The starting design was an antibody Fv that sat against a CENP-V/GFA domain-containing protein from Gammaproteobacteria, with its heavy-chain loops making most of the contact.

Target: MENKTTGGCLCGQFRFETSSELIAPHFCHCGDCRKLYGAVGAGFVVLEDQTSMTGDLSIYETNGDSGNRKQHLFCGVCGTPVGERVDAYPGTLVFTPGTLDNPEAFVPEAHFWVSKKAPWTRLDDSLSQLDTQPEG

Starting design: VH: EVQLVQSGAEVKKPGASVKVSCKASGYIFISHQIHWVRQAPGQGLEWIGGINIFFAYTFYRRKFQGRVTMTADTSTSTVYMELSSLRSEDTAVYYCARRLSYRHPALAYWGQGTLVTVSS VL: DVQVTQSPSSLSASVGDRVTITCRSSQSLVGGYGKNRLSWYLHKPGKAPQLLIYEASNRASGVPDRFSGSGSGTDFTLTISSLQPEDFATYYCQQYLYQPYTFGQGTKVEIK

Structure prediction before any mutation:
């Protein structure tokens, strides 16, 4: 039986399933993630060609510090932040671990942007800590 | 099947550097970390560090910080470990290893090992 | 650094014996979702290490049923229920919760 990871938004109109390895699951402490996700960002990367999706996502676009376009994907019905598509990493999607049907599938490896961490956020000291993140 | 094939044995003088390669096949290279472990004669296994290939970040055991550099070449699916300022106690068999999965990060797939001998 | 200490450092046993090796960690190895981040390896001269047990108790693919792991937190055990001639080797535990991911010093199992 194939290992499939599944998830979606709170209201269920957006769904995904993927046979991809969950690549580099992480937390992000940058200011944009704090505002977009309310406290701290989190994500994991999947290969787009191993992932199927149904439903619709709304998009909010930004440019990263390096000028790479980022599309922040969310459910337009329930507001669930679903993930990102980043031009620097073609062929991949980032999903938030909050979308996972099984939250235990999220096994984080690192904290990114610890240099921007809010003082009220605690770090899991078992994880790697990066002051920023590698540029794509 | 997952395979890791390492470069051949090396003999080096103290003070030199060595660069060991680890060519991966049978899986999607960017999806998995590669770790390095060594065993000196008469000693146990010693974890050196590893590399996250997708984001190209490394993590090294403190005793190797400043002497070890790990890199990856995605075009050839190859990871390199370079150890500089070699001393006789760096004589060891060096292994690359891949985790079972991101969810189960025990080292499941191993290269055949590369003997590095440092002698004057 | 998290220290993991194996006991005994070596042992002699006969084919068919039950062999028990312990690994004690200086800190709890219970990670996210209650998973114990402790693995066991078999290592023979001239061969790469072989993963036997991951997450304290899960047998890796292709590993015979005579190998089992148990324990939680700081105290872990590898058991070989009926030692076979191919089982003489050095066994290592490794913690992989906190970097550096330290190995135990090893337990050499010799045939009597």

All structures and binding outcomes described here were computed rather than measured. Residues are numbered sequentially along each chain.

Heavy-chain Phe54, Phe55 and Tyr57 covered a largely hydrophobic target patch that included Ile23, Val45, Tyr89 and Phe112. Heavy-chain His32 and Tyr102 met target Glu21, while heavy-chain Gln33 and Arg99 held target Glu109. The light chain reached the target around Glu104 and Ser126.

Trial 1 made heavy-chain Arg103→His, and recognition of the target was predicted to improve. The CDR-H3 arginine had only grazed the target around Glu104, and histidine just brushed target Thr5 and Leu22, so these contacts explained little. The gain may have been indirect, since heavy-chain Asn52 and Tyr57 now rested on target Ala24. This variant became the running best.

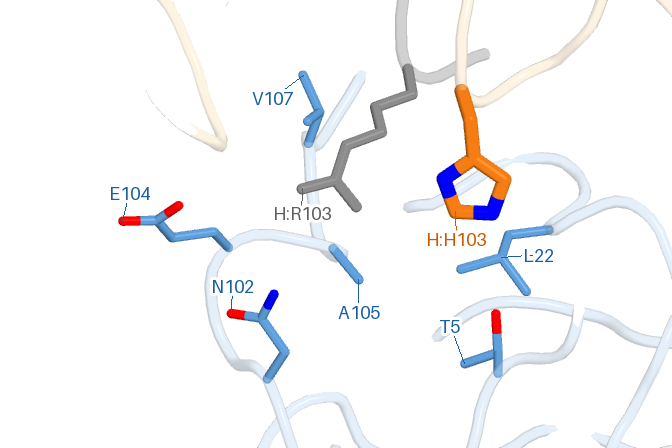
Heavy-chain Arg103→His, with the old side chain gray, the new one orange, and target residues including Thr5, Leu22 and Glu104 blue. Here and below, any dashes link polar atoms that lie close in one sampled model; the text counts only contacts that most of the models share.

With heavy-chain Ile30→Asn/light-chain Tyr33→Trp in place, trial 2 was predicted to engage the target less well than the running best. Heavy-chain position 30, in CDR-H1, made little contact either way. In CDR-L1, tryptophan kept a backbone hydrogen bond to target Glu104 but lost tyrosine's bond and packing with target Asn102. That loss was a plausible cause, though neither swap was tested alone.

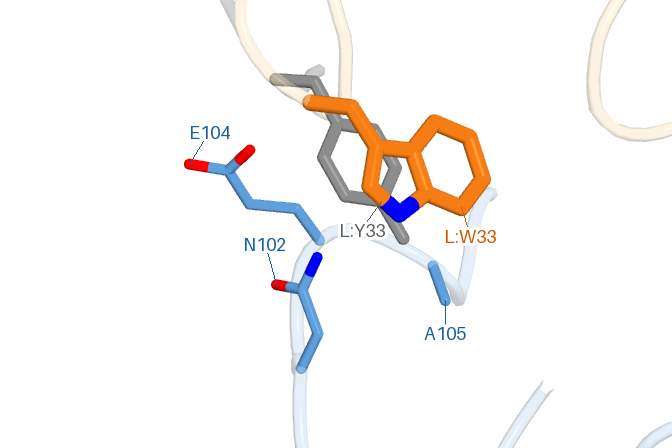
Light-chain Tyr33→Trp beside target Asn102, Glu104 and Ala105.

In trial 3, the predicted interface for heavy-chain His32→Arg/Ser101→Asn was far worse than that of the running best. In CDR-H1, arginine lay against target Glu21 as histidine had and added a salt bridge, while CDR-H3 position 101 lost its faint contact with that glutamate. Heavy-chain Tyr57 also left target Glu109. These changes hardly explained so large a drop, but a new charge pair was evidently no guarantee of improvement.

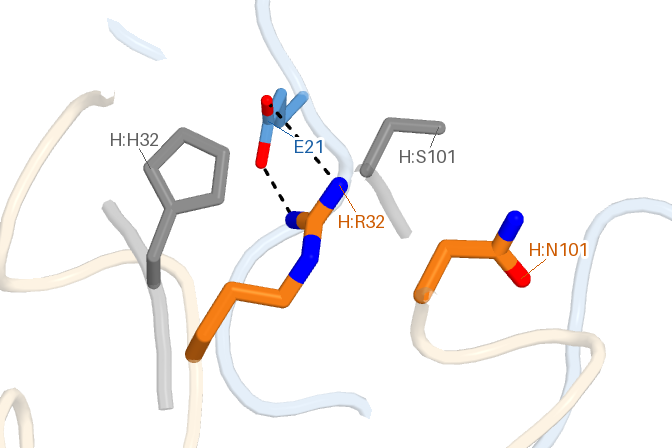
Heavy-chain His32→Arg/Ser101→Asn with target Glu21.

For heavy-chain Asn52→Gln/Ser101→Asn, trial 4, the computed binding outlook was positive. In CDR-H2, glutamine preserved the packing against target Ala24 and, being one methylene longer, could hydrogen-bond to target Glu109, although heavy-chain Arg99 lost its salt bridge there. Heavy-chain Asn101 only skimmed the target, while heavy-chain His32 and His103 gained hydrogen bonds to target Glu21 and Thr5, respectively. The richer polar network may have helped, and both swaps were carried forward.

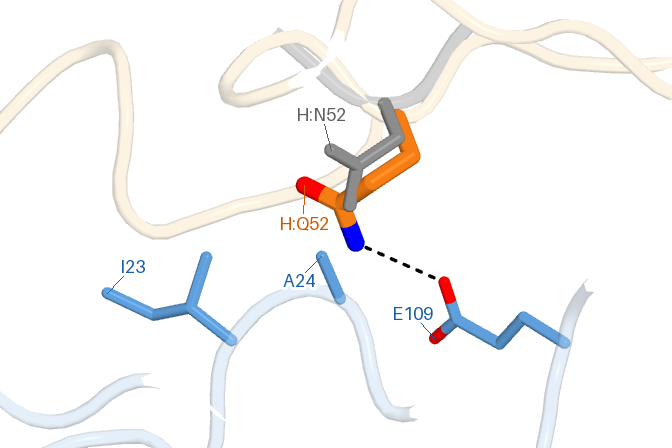
Heavy-chain Asn52→Gln near target Ile23, Ala24 and Glu109.

Trial 5 set heavy-chain Tyr102→Arg/light-chain Tyr33→Val against the running best, which held a large advantage in predicted binding. The CDR-H3 tyrosine had lain against target Leu22 and Pro25 and bonded to the backbone of target Ala105 and Val107. Arginine formed a salt bridge with target Glu21 but gave up the Pro25 and Val107 contacts. The small light-chain valine had no lasting contact, so losing either ring could have mattered.

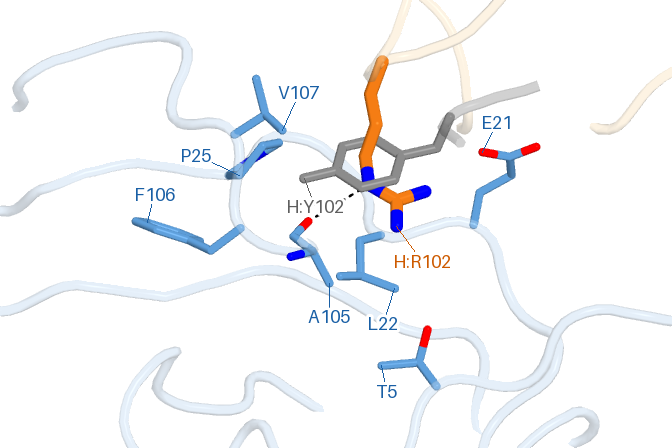
Heavy-chain Tyr102→Arg among target Glu21, Leu22, Pro25, Ala105 and Val107.

When trial 6 made heavy-chain Ile28→Asn/Arg99→Asn, modelled recognition deteriorated sharply. In CDR-H1, the polar asparagine largely surrendered isoleucine's hydrophobic contact with target Leu47. In CDR-H3, the other asparagine lost arginine's slight contact with target Glu109. The whole pose also shifted, leaving the blame hard to divide.

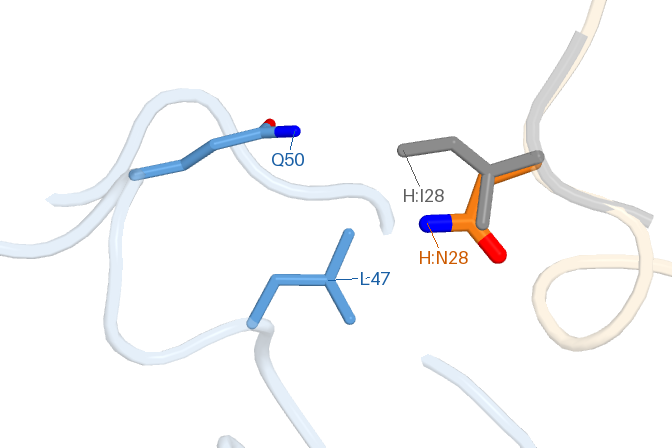
Heavy-chain Ile28→Asn beside target Leu47 and Gln50.

With heavy-chain Asn101→Thr in place, trial 7 was expected to engage the target about as well as the running best. Asparagine had brushed target Asn3 and Glu21, and threonine brushed only Glu21. One small polar residue seemed to serve as well as another at this fringe position, and asparagine stayed.

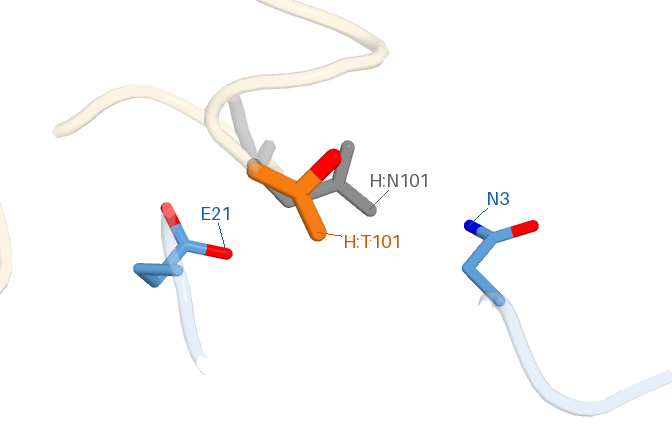
Heavy-chain Asn101→Thr with target Asn3 and Glu21.

In trial 8, the modelled interface for heavy-chain Asn101→Tyr was worse than that of the running best. The ring made fuller contact with target Glu21, but heavy-chain Tyr57 came away from target Ala24 and Glu109, and heavy-chain Thr58 lost a backbone hydrogen bond to target Ser128. Accommodating the extra bulk may have disturbed the fit elsewhere.

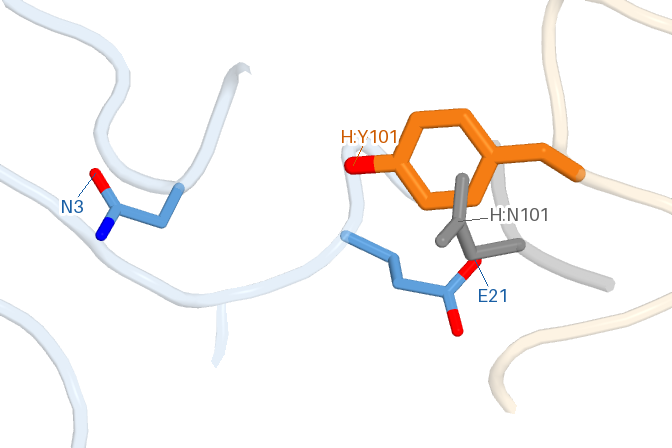
Heavy-chain Asn101→Tyr with target Asn3 and Glu21.

For heavy-chain Gln33→Lys, trial 9, the predicted binding outlook was roughly neutral. This CDR-H1 swap turned a hydrogen bond with target Glu109 into a salt bridge with added packing. Charged groups are costly to strip of water, which may have offset the attraction. Glutamine was retained.

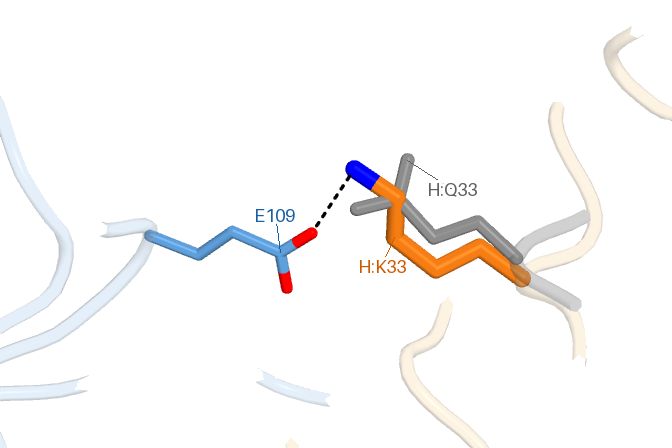
Heavy-chain Gln33→Lys beside target Glu109.

Trial 10 compared heavy-chain Phe55→Arg/light-chain Tyr33→His with the running best, and predicted binding favored the running best. In CDR-H2, phenylalanine had nestled among target Ala24, Val45, Tyr89 and Phe112. Arginine hydrogen-bonded to target Tyr89 and Gln133 but left the other three, probably a poor trade on a nonpolar surface. The light-chain histidine also lost tyrosine's contacts with target Asn102 and Ala105 and may have shared the blame.

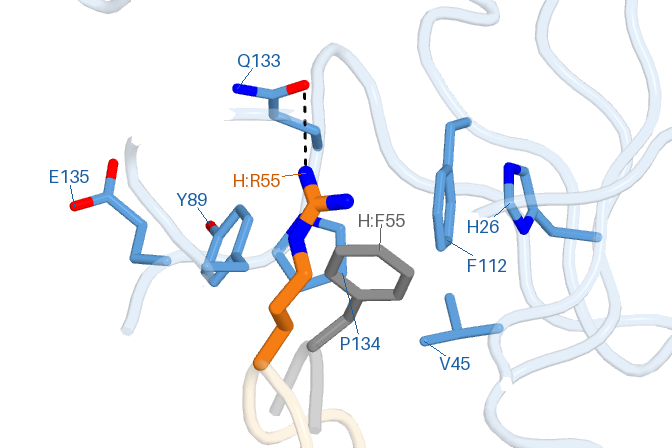
Heavy-chain Phe55→Arg among target Val45, Tyr89, Phe112, Gln133 and Pro134.

Once trial 11 had made heavy-chain Arg99→Asn/Tyr102→Val, predicted recognition deteriorated. Asparagine again found no steady partner. Valine, lacking tyrosine's reach and hydroxyl, merely grazed target Leu22 and Val107 and made none of its hydrogen bonds. As in trial 5, the result suggested a role for the tyrosine without isolating it.

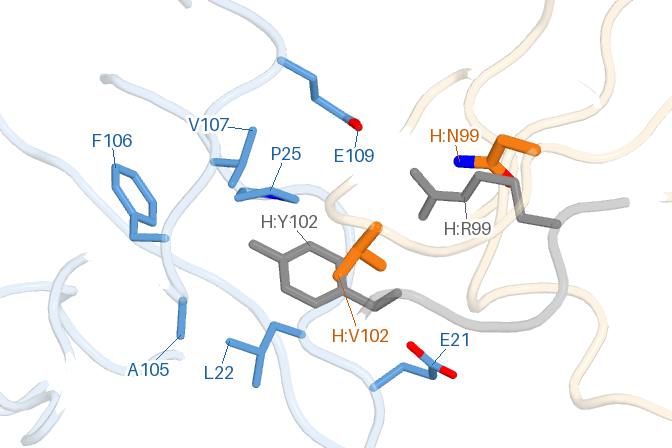
Heavy-chain Arg99→Asn/Tyr102→Val with target Glu21, Leu22, Val107 and Glu109.

With heavy-chain Ser31→Thr/His103→Asp in place, trial 12 was modelled as engaging the target about as well as the running best. In CDR-H1, threonine kept serine's contacts with target Glu21 and Ile23 and added Leu47, while aspartate lost histidine's hydrogen bond to target Thr5. The effects may have cancelled or both been small, and neither swap was kept.

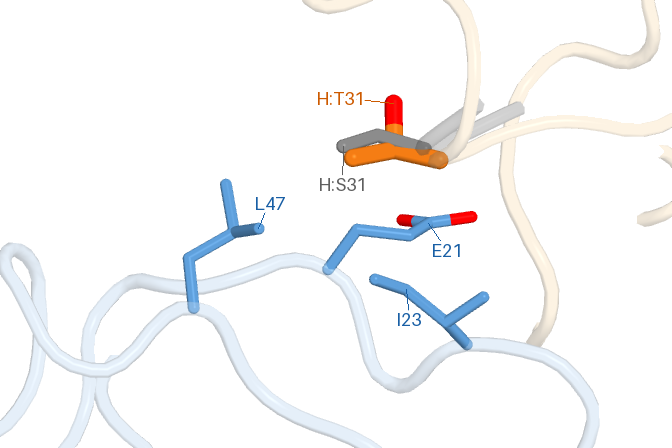
Heavy-chain Ser31→Thr near target Glu21, Ile23 and Leu47.

In trial 13, the computed interface for heavy-chain Gln52→Trp was far worse than that of the running best. Tryptophan spread across target Ala24, Glu109, Ala110 and Phe112 but lost glutamine's hydrogen bond to Glu109. Heavy-chain Phe55 also parted from target Val45. The large ring probably crowded its neighbors while covering a carboxylate to which it offered no bond.

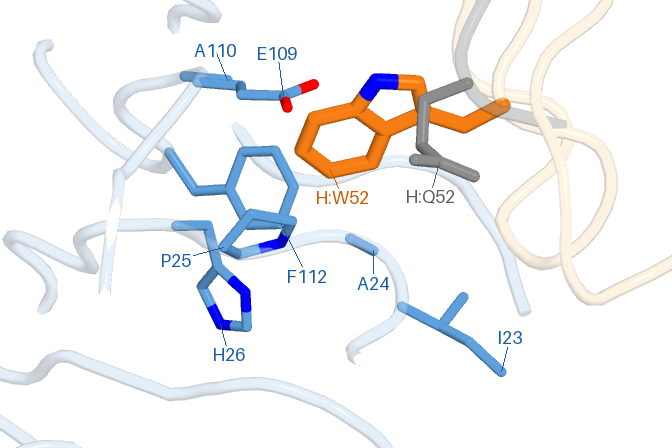
Heavy-chain Gln52→Trp among target Ala24, Glu109, Ala110 and Phe112.

For light-chain Gly32→Tyr, trial 14, the predicted binding outlook was positive. The CDR-L1 glycine had scarcely reached target Glu104, whereas tyrosine lay against target Pro108 and hydrogen-bonded to target Asp124. Aromatic rings pair well with proline, and here the added bulk appeared to fill unused space. The swap was kept.

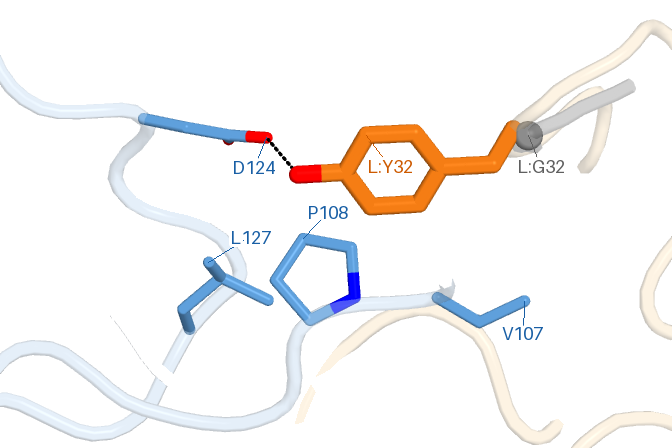
Light-chain Gly32→Tyr near target Pro108 and Asp124, with the old binder laid onto the new pose.

The overall best design thus combined heavy-chain Asn52→Gln/Ser101→Asn/Arg103→His with light-chain Gly32→Tyr. It was predicted to bind far better than the start, and its interface was modelled with confidence.

Final design: VH: EVQLVQSGAEVKKPGASVKVSCKASGYIFISHQIHWVRQAPGQGLEWIGGIQIFFAYTFYRRKFQGRVTMTADTSTSTVYMELSSLRSEDTAVYYCARRLNYHHPALAYWGQGTLVTVSS VL: DVQVTQSPSSLSASVGDRVTITCRSSQSLVGYYGKNRLSWYLHKPGKAPQLLIYEASNRASGVPDRFSGSGSGTDFTLTISSLQPEDFATYYCQQYLYQPYTFGQGTKVEIK

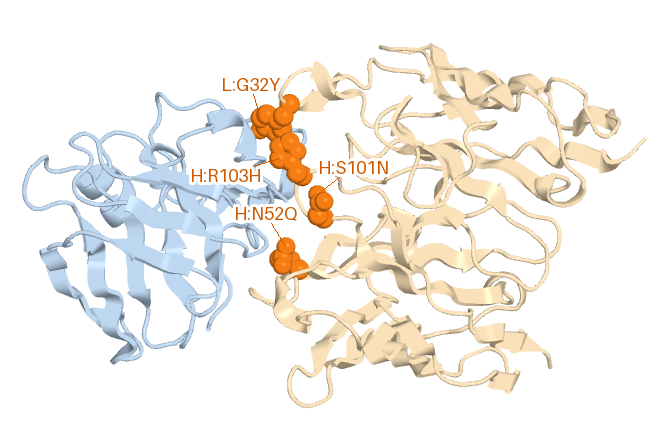
The final complex, with the target pale blue, the binder pale orange and the side chains that differ from the start as orange spheres.

Taken together, the predictions favored a binder with aromatic heavy-chain residues 54, 55 and 57 over the target's hydrophobic patch and a nonpolar heavy-chain residue 28 against target Leu47. Tyrosines supplied both packing and hydrogen bonds at heavy-chain 102 and light-chain 32 and 33, although of all these positions only light-chain 32 was tested alone. Target Glu109 was well served by heavy-chain Gln52, Arg99 and either glutamine or lysine at 33, and target Glu21 by heavy-chain His32. At the fringe, a small polar residue suited heavy-chain 101, and histidine was preferred to arginine at heavy-chain 103. The predictions disfavored bulky rings at heavy-chain 52 and 101, as well as variants that traded an established interface ring for arginine, even when it brought a new salt bridge.